Editing a nanobody against a PemK/MazF family toxin

The starting design was a nanobody modelled against a type II toxin-antitoxin system PemK/MazF family toxin from Glycomyces.

Target sequence: MTPTRGDIVRRGDTGGYGIVVTNDMLHQVSEVVILCTVVRSTSMADSFPHAIEIAAADQNLYAIPVSVHTAPASAITEIIGQAEEHQLRDIVRMLHAATSP

Starting nanobody, numbered sequentially along the chain: EVQLVESGGGLVQPGGSLRLSCAASGSISDFDYMAWYRQAPGKGRELVAGINDDGNTYYADSVKGRFTISRDNAKNTLYLQMNSLRPEDTAVYYCAFSVEGFGPYFLKFYWGQGTLVTVSS

A model of the two together, with the target as the first chain:
Amino acid sequence: MTPTRGDIVRRGDTGGYGIVVTNDMLHQVSEVVILCTVVRSTSMADSFPHAIEIAAADQNLYAIPVSVHTAPASAITEIIGQAEEHQLRDIVRMLHAATSP
Amino acid sequence: EVQLVESGGGLVQPGGSLRLSCAASGSISDFDYMAWYRQAPGKGRELVAGINDDGNTYYADSVKGRFTISRDNAKNTLYLQMNSLRPEDTAVYYCAFSVEGFGPYFLKFYWGQGTLVTVSS
């Protein structure tokens, strides 16, 4: 399966959730994606400043912008939704703010 | 504390079959992800197969079509059916269960002690 930016996904090799933040051009030339960690637990999300609630159809989901990692594209086994563009912008903005001088 | 106990390992000839079981001290329905890993002598631990709480499965390329992961909530057990076994499948097999928690990728893993599978003539 070919991931796209904004896909809300689950990894089959860990069971973990994430949002694809890398663009499709990168995915055409590499076999990796960058995921922003997503958790389902409100108590886990509350432990982190600036968690972003994701409006998924049937689940309470929370993106943790300071938690990003690479994964093989082949590890993605489920697409369960799509983040809205403003949510993607908020994730990137928070990561940029956290990494700026 | 959750404890996981593997069973079903042993010596088998190439082409044979084995079924591994993993029993949990708590309910397996409490976990988000359950998996089988293996570690051959002198090698790192590698994922063999995984199953999510929604039933979606994942297999390493080396075992696709030969191994089947499954679970039985009524018996509180995770299974690995291994068919068409090869000498390179020789390893200690571990079950692992996870939930959200403070760990890598915000996942907390619980591990069994392992069961030895030897595939040899």

Its CDR1 and CDR2 gathered around the target's R10 and neighboring G12 to G15 stretch, reaching R40, T77 and E78. CDR3 lay across a largely hydrophobic target patch of T37, V39, M44 and F48. Every structure and change in binding described here was computed, with nothing measured at the bench.

Round 1. S98L replaced a CDR3 serine that only grazed the target's T14. Predicted affinity was far lower, and the starting design remained the working design. No reliable pose emerged, so contacts could not explain the loss, though leucine's shape may have fitted poorly here.

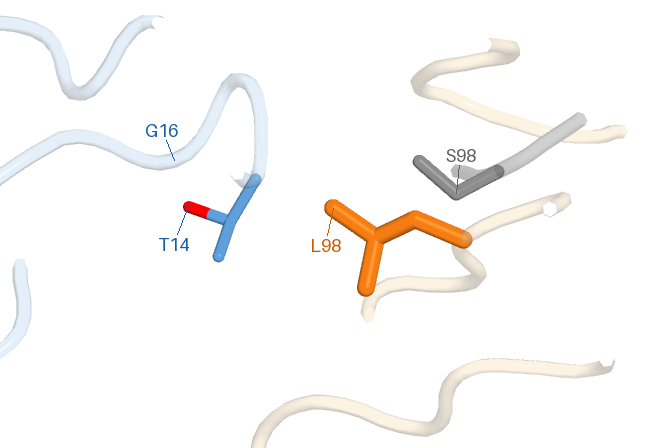
S98L beside the target's T14 and G16, with the old side chain gray, the new one orange and target residues blue. Here and below, any dashes link polar atoms that lie close in one sampled model; some don't hold up in repeat predictions, and the text doesn't count them.

Round 2. F106Y added a hydroxyl to the CDR3 ring resting on the target's T37, V39, M44, F48 and S67. The variant underperformed in silico and was dropped. The pose shifted: Y106 moved to the target's T14 and hydrogen-bonded to the D13 backbone, while the binder's F102 took over part of the vacated patch. That greasy surface probably suited a hydroxyl poorly.

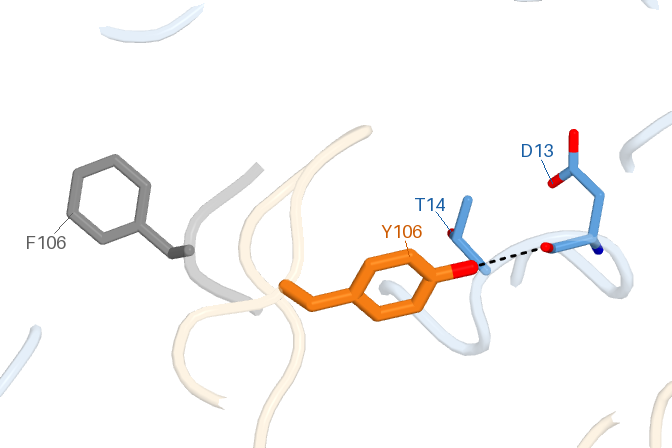
F106Y near the target's D13 and T14, with the old binder laid onto the new pose.

Round 3. D32L, Y105H and F106L came together. In CDR1, D32 had formed a salt bridge with the target's R40 and a backbone hydrogen bond to R10; Y105 had leaned on the target's H69, and F106 on the hydrophobic patch. This was a better predicted binder and became the working design. L32 kept the backbone bond and lay against the target's G15 and R40, H105 stayed on H69, and L106 added I64 to the patch contacts. Closer nonpolar fit may have helped, but no edit could be credited alone.

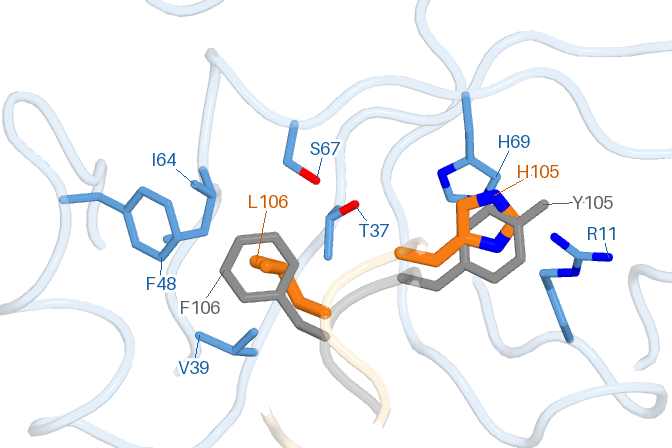
F106L and Y105H with the target's R11, T37, V39, F48, I64, S67 and H69.

Round 4. The edits were Y33H, H105D and F109M. Y33 had covered the target's G12 to G15, hydrogen-bonding to the G12 and D13 backbones; H105 had touched its H69, and F109 its T14. The trio was predicted to stabilize the complex and was carried forward. H33 held the same stretch and the G12 bond, M109 made no lasting contact, and D105 gained a salt bridge to the target's R11. A smaller ring and a new charge pair were both plausible contributors.

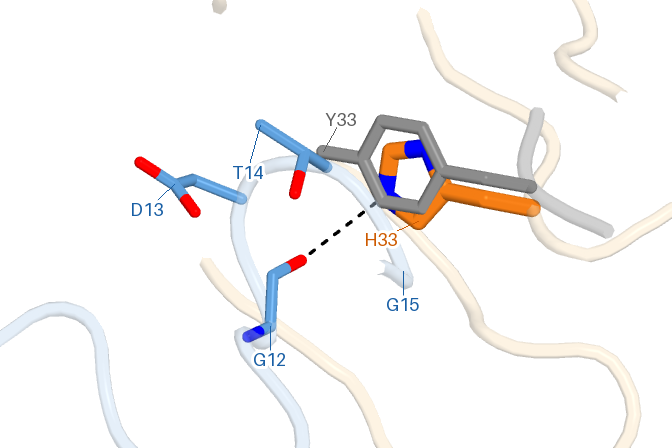
Y33H against the target's G12, D13, T14 and G15.

Round 5. L32T, Y58K and L107T changed residues lying against the target's R40, G12 and D13, and T14, respectively. The working design far outperformed this variant in silico. T32 kept leucine's contacts, but K58 moved to the target's T77 and T107 scarcely reached T14. Thinner cover over the target's G12 to T14 loop may have been the cost.

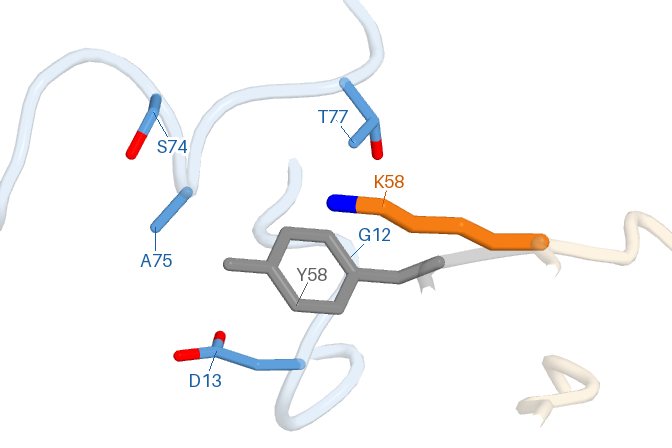
Y58K with the target's G12, D13, S74, A75 and T77.

Round 6. L32I, D105P and L106F altered the binder's contacts with the target's R10 and R40, R11 and H69, and hydrophobic patch. Predicted affinity fell sharply, and the edits were discarded. I32 touched only the target's Y17, P105 lost the salt bridge, and F106 had no steady partner. Since phenylalanine had fitted there originally, the neighboring proline may have bent the loop away.

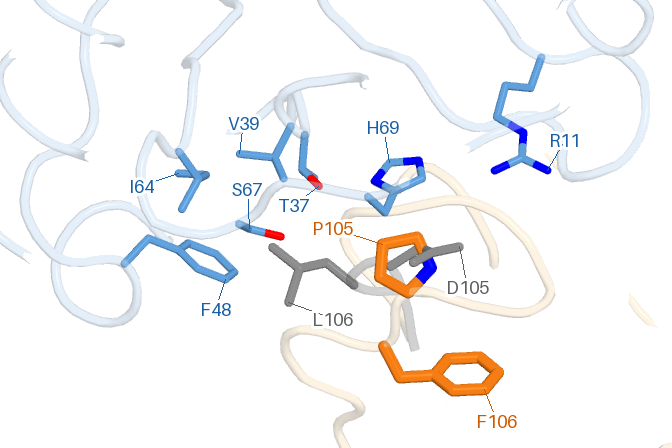
L106F and D105P with the target's R11, T37, V39, F48, I64, S67 and H69.

Round 7. Y58L, F102L and L106A each shrank a side chain. Y58 had rested on the target's G12 and D13, F102 on its M44, S47 and F48, and L106 on the adjoining patch. The result was a much poorer predicted binder. In a shifted pose, L58 retained only the target's G12, L102 slid toward I64 and S67, and A106 merely brushed T37 and H69. Alanine was probably too short to fill leucine's place.

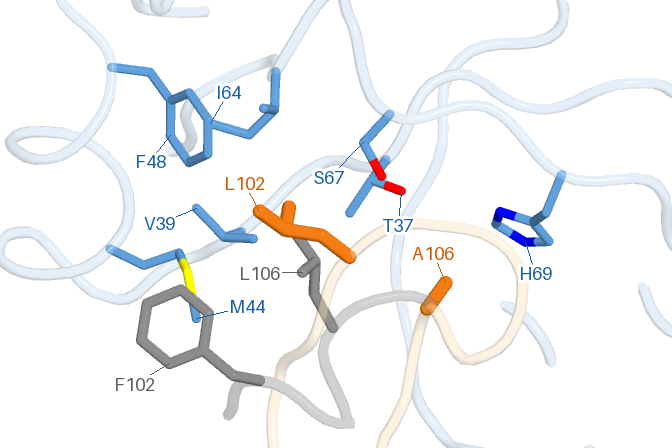
L106A and F102L with the target's T37, V39, M44, F48, I64, S67 and H69.

Round 8. Next came D53Y, G101Q and F102Y. D53 in CDR2 had paired with the target's R10 and R40, G101 had skimmed its M44, and F102 had sat on M44, S47 and F48. Predicted affinity was lower. Y53 hydrogen-bonded to the target's Y17, R40 and Q59, Y102 bonded to S47, and Q101 added little. Those new bonds apparently could not repay the lost salt bridges.

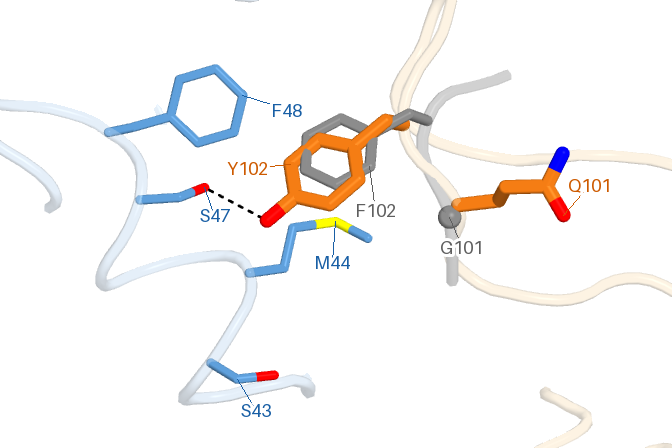
F102Y and G101Q near the target's S43, M44, S47 and F48.

Round 9. D30L, N56R and G101K were combined. D30 and G101 had only brushed the target's R40 and M44, while N56 had hydrogen-bonded to its T77 and touched E78. The set was predicted to destabilize the complex. R56 traded the T77 bond for a salt bridge with E78, and neither L30 nor K101 found a firm partner. The contacts did not clearly explain the decline.

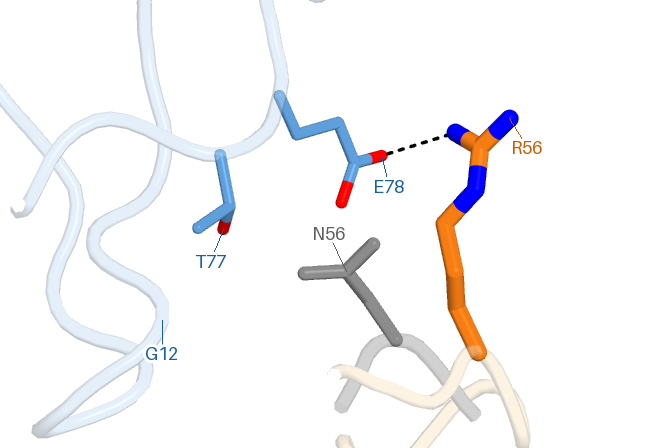
N56R with the target's G12, T77 and E78.

Round 10. H33Y, N56R and L107Y enlarged residues that had met the target's G12 to G15, T77 and E78, and T14, respectively. This variant underperformed badly in silico. Its placement was too uncertain to read contacts from, although added bulk around that target loop was a possible cause.

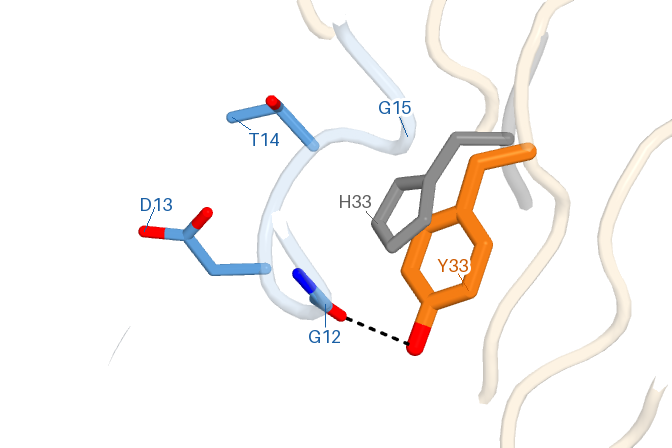
H33Y at the target's G12, D13, T14 and G15.

Round 11. H33Y was tried alone, replacing the histidine that hydrogen-bonded to the target's G12 backbone and covered D13 to G15. Predicted affinity was much lower. Y33 made similar contacts, but the binder's N56 lost its bond to the target's T77, and Y58 left D13. The larger ring may have nudged CDR2 aside, suggesting that histidine had contributed in round 4.

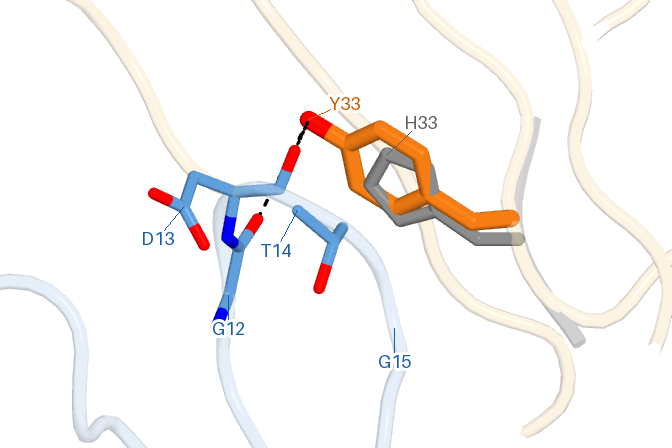
H33Y, as a single edit, beside the target's G12 to G15.

Round 12. E100Y replaced a CDR3 glutamate that lay along the target's V39 and R40 and hydrogen-bonded to the R40 and S41 backbones. It was predicted to destabilize the complex severely. No dependable pose was found. A carboxylate can accept hydrogen bonds from adjacent backbone amides, an arrangement that tyrosine probably could not reproduce.

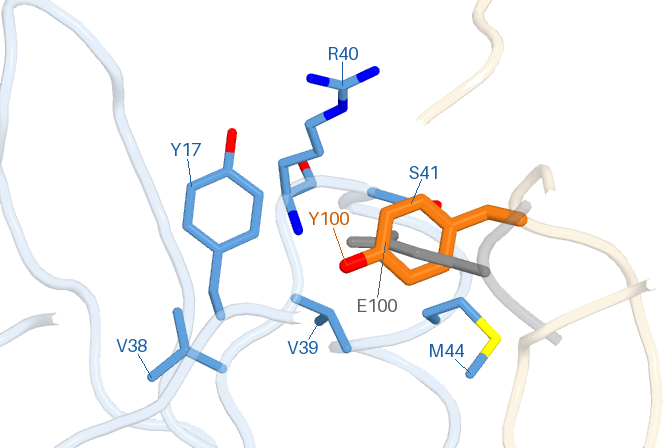
E100Y near the target's Y17, V38 to S41 and M44, with the variant laid onto the earlier design's pose.

Round 13. H33M put a flexible thioether where histidine had met the target's G12 to G15. This made a far poorer predicted binder, with no settled placement. Together with round 11, it suggested that this backbone-rich loop preferred a compact ring able to hydrogen-bond.

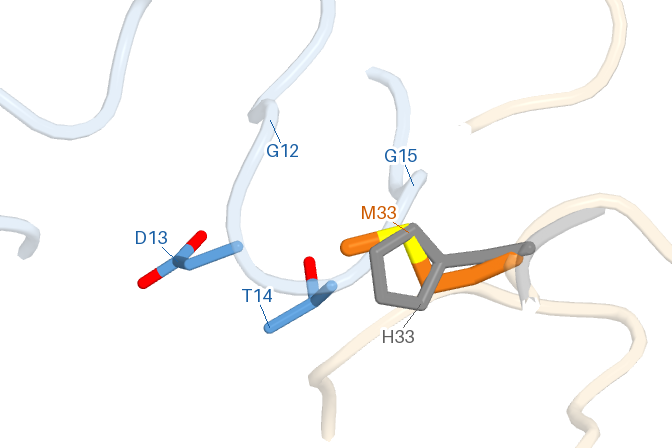
H33M by the target's G12 to G15, with the variant laid onto the earlier design's pose.

Round 14. Y58R exchanged the CDR2 ring over the target's G12 and D13 for a positive charge. It underperformed the working design in silico. R58 touched the target's G12 and T77 without pairing with D13, and the binder's N52 and N56 lost their bonds to E78 and T77. A flat aromatic face seemed to support this edge better.

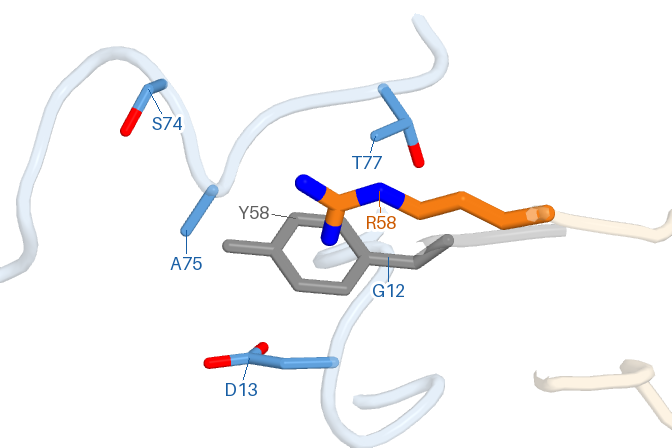
Y58R with the target's G12, D13, S74, A75 and T77.

Round 15. L32F, Y58L and E100S changed residues engaging the target's R10 and R40, G12 and D13, and V39 to S41, respectively. Predicted affinity dropped steeply, and the binder could not be placed with confidence. Losing the glutamate's hydrogen bonds was one possible cause, consistent with round 12.

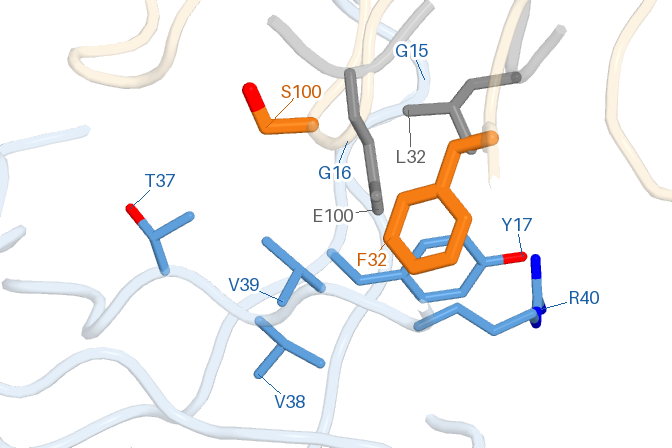
L32F and E100S with the target's G15 to Y17 and T37 to R40.

Round 16. H33Y, D53R and E100R replaced the histidine on the target's G12 loop and the acids beside its R10 and R40. The combination underperformed by a wide margin in silico and gave no trustworthy pose. H33Y had already been costly alone, and the new arginines probably added repulsion from the target's own.

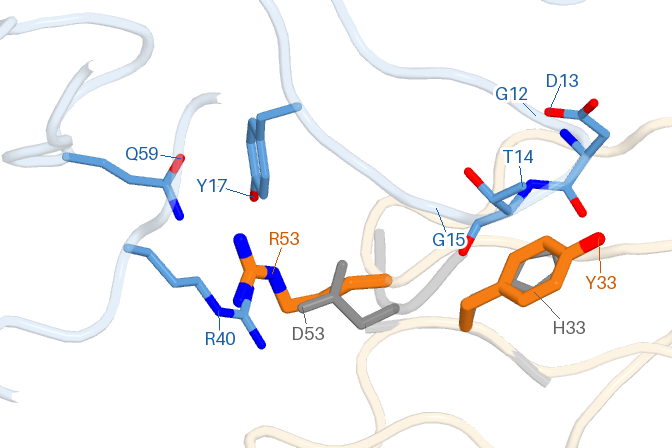
H33Y and D53R near the target's G12 to G15, Y17, R40 and Q59, with the variant laid onto the earlier design's pose.

Round 17. The edits were F31M, N52K and F102Y. F31's backbone had bonded to the target's R40, N52 had touched its R10 and bonded to E78 and the R11 backbone, and F102 had covered M44, S47 and F48. Predicted affinity was far lower. M31 kept its bond and Y102 bonded to the target's S47, but K52 lost asparagine's hydrogen bonds. It also brought a positive charge against the target's R10, a likely penalty.

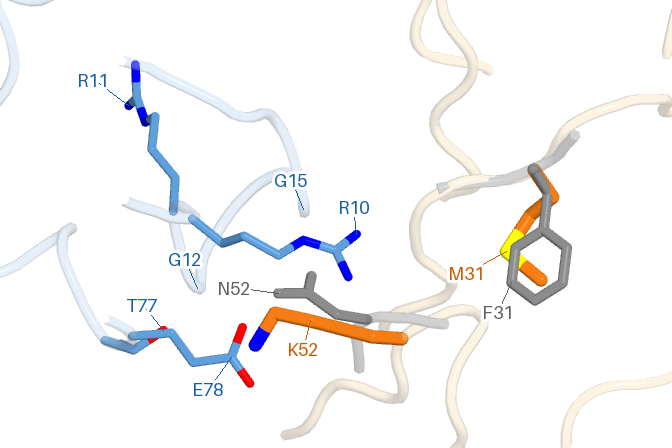
N52K and F31M with the target's R10, R11, G12, G15, T77 and E78.

Round 18. D54L, F102K and L107P were made together. D54 had paired with the target's R10, despite sitting near the like-charged E78; F102 had covered its M44, S47 and F48, and L107 its T14. They were predicted to destabilize the complex greatly. The pose moved, leaving P107 on the target's T14 and G16, while L54 and K102 made only glancing contact. Losing both a salt bridge and aromatic packing probably mattered.

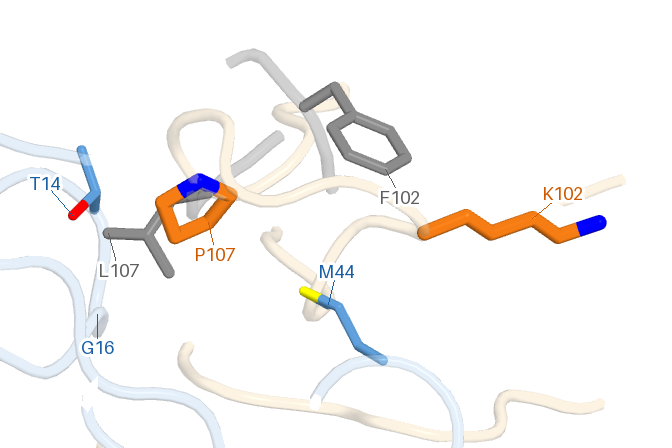
F102K and L107P near the target's T14, G16 and M44, with the old binder laid onto the new pose.

Round 19. S98I replaced the serine, which in the working design hydrogen-bonded to the target's T14 backbone. The variant outperformed in silico and was kept. I98 rested against T14, the binder's L32 gained the target's Y17, Y58 gained T77, and H33 moved its bond from the G12 backbone to D13. Isoleucine branches closer to the backbone than leucine and may have fitted where leucine had not in round 1, though the surrounding design had changed too.

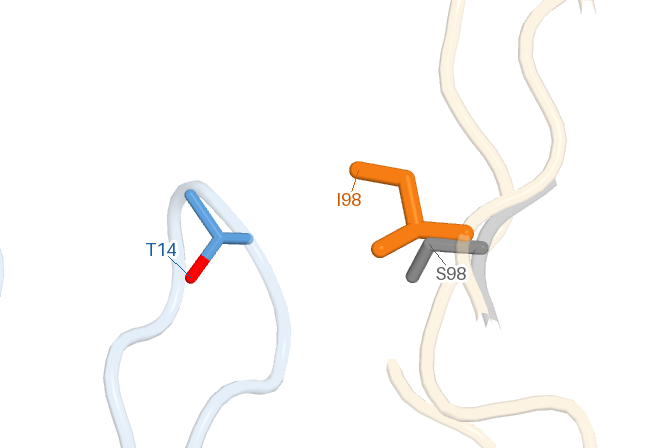
S98I against the target's T14.

The best design overall carried D32L, Y33H, S98I, Y105D, F106L and F109M. It was a far better predicted binder than the start, with a confidently modelled interface.

Final sequence: EVQLVESGGGLVQPGGSLRLSCAASGSISDFLHMAWYRQAPGKGRELVAGINDDGNTYYADSVKGRFTISRDNAKNTLYLQMNSLRPEDTAVYYCAFIVEGFGPDLLKMYWGQGTLVTVSS

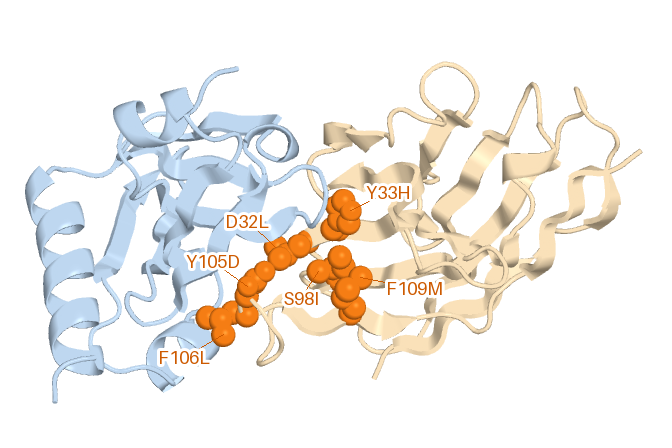
The final complex, with the target pale blue, the binder pale orange and side chains that differ from the start as orange spheres.

For this target, the predictions favored nonpolar side chains on the patch around T37, V39, M44 and F48, supplied by the binder's L106 and F102. Along the target's G12 to G15 they favored a compact polar ring at binder position 33, tyrosine at 58, and aliphatic I98 and L107 against T14. The target's arginine-rich side was best met by the binder's D53 and D54, with E100 holding the R40 and S41 backbones, L32 lying against R40, and N52 and N56 bonding to E78 and T77. The binder's D105 touched the target's H69, but its R11 salt bridge was absent from the final model.

Single edits argued against tyrosine at binder positions 100 and 106, tyrosine or methionine at 33, arginine at 58 and, at least in the starting design, leucine at 98. Combined edits suggested, less certainly, avoiding positive charges facing the target's R10 and R40, proline at binder position 105, and anything that left the hydrophobic patch uncovered.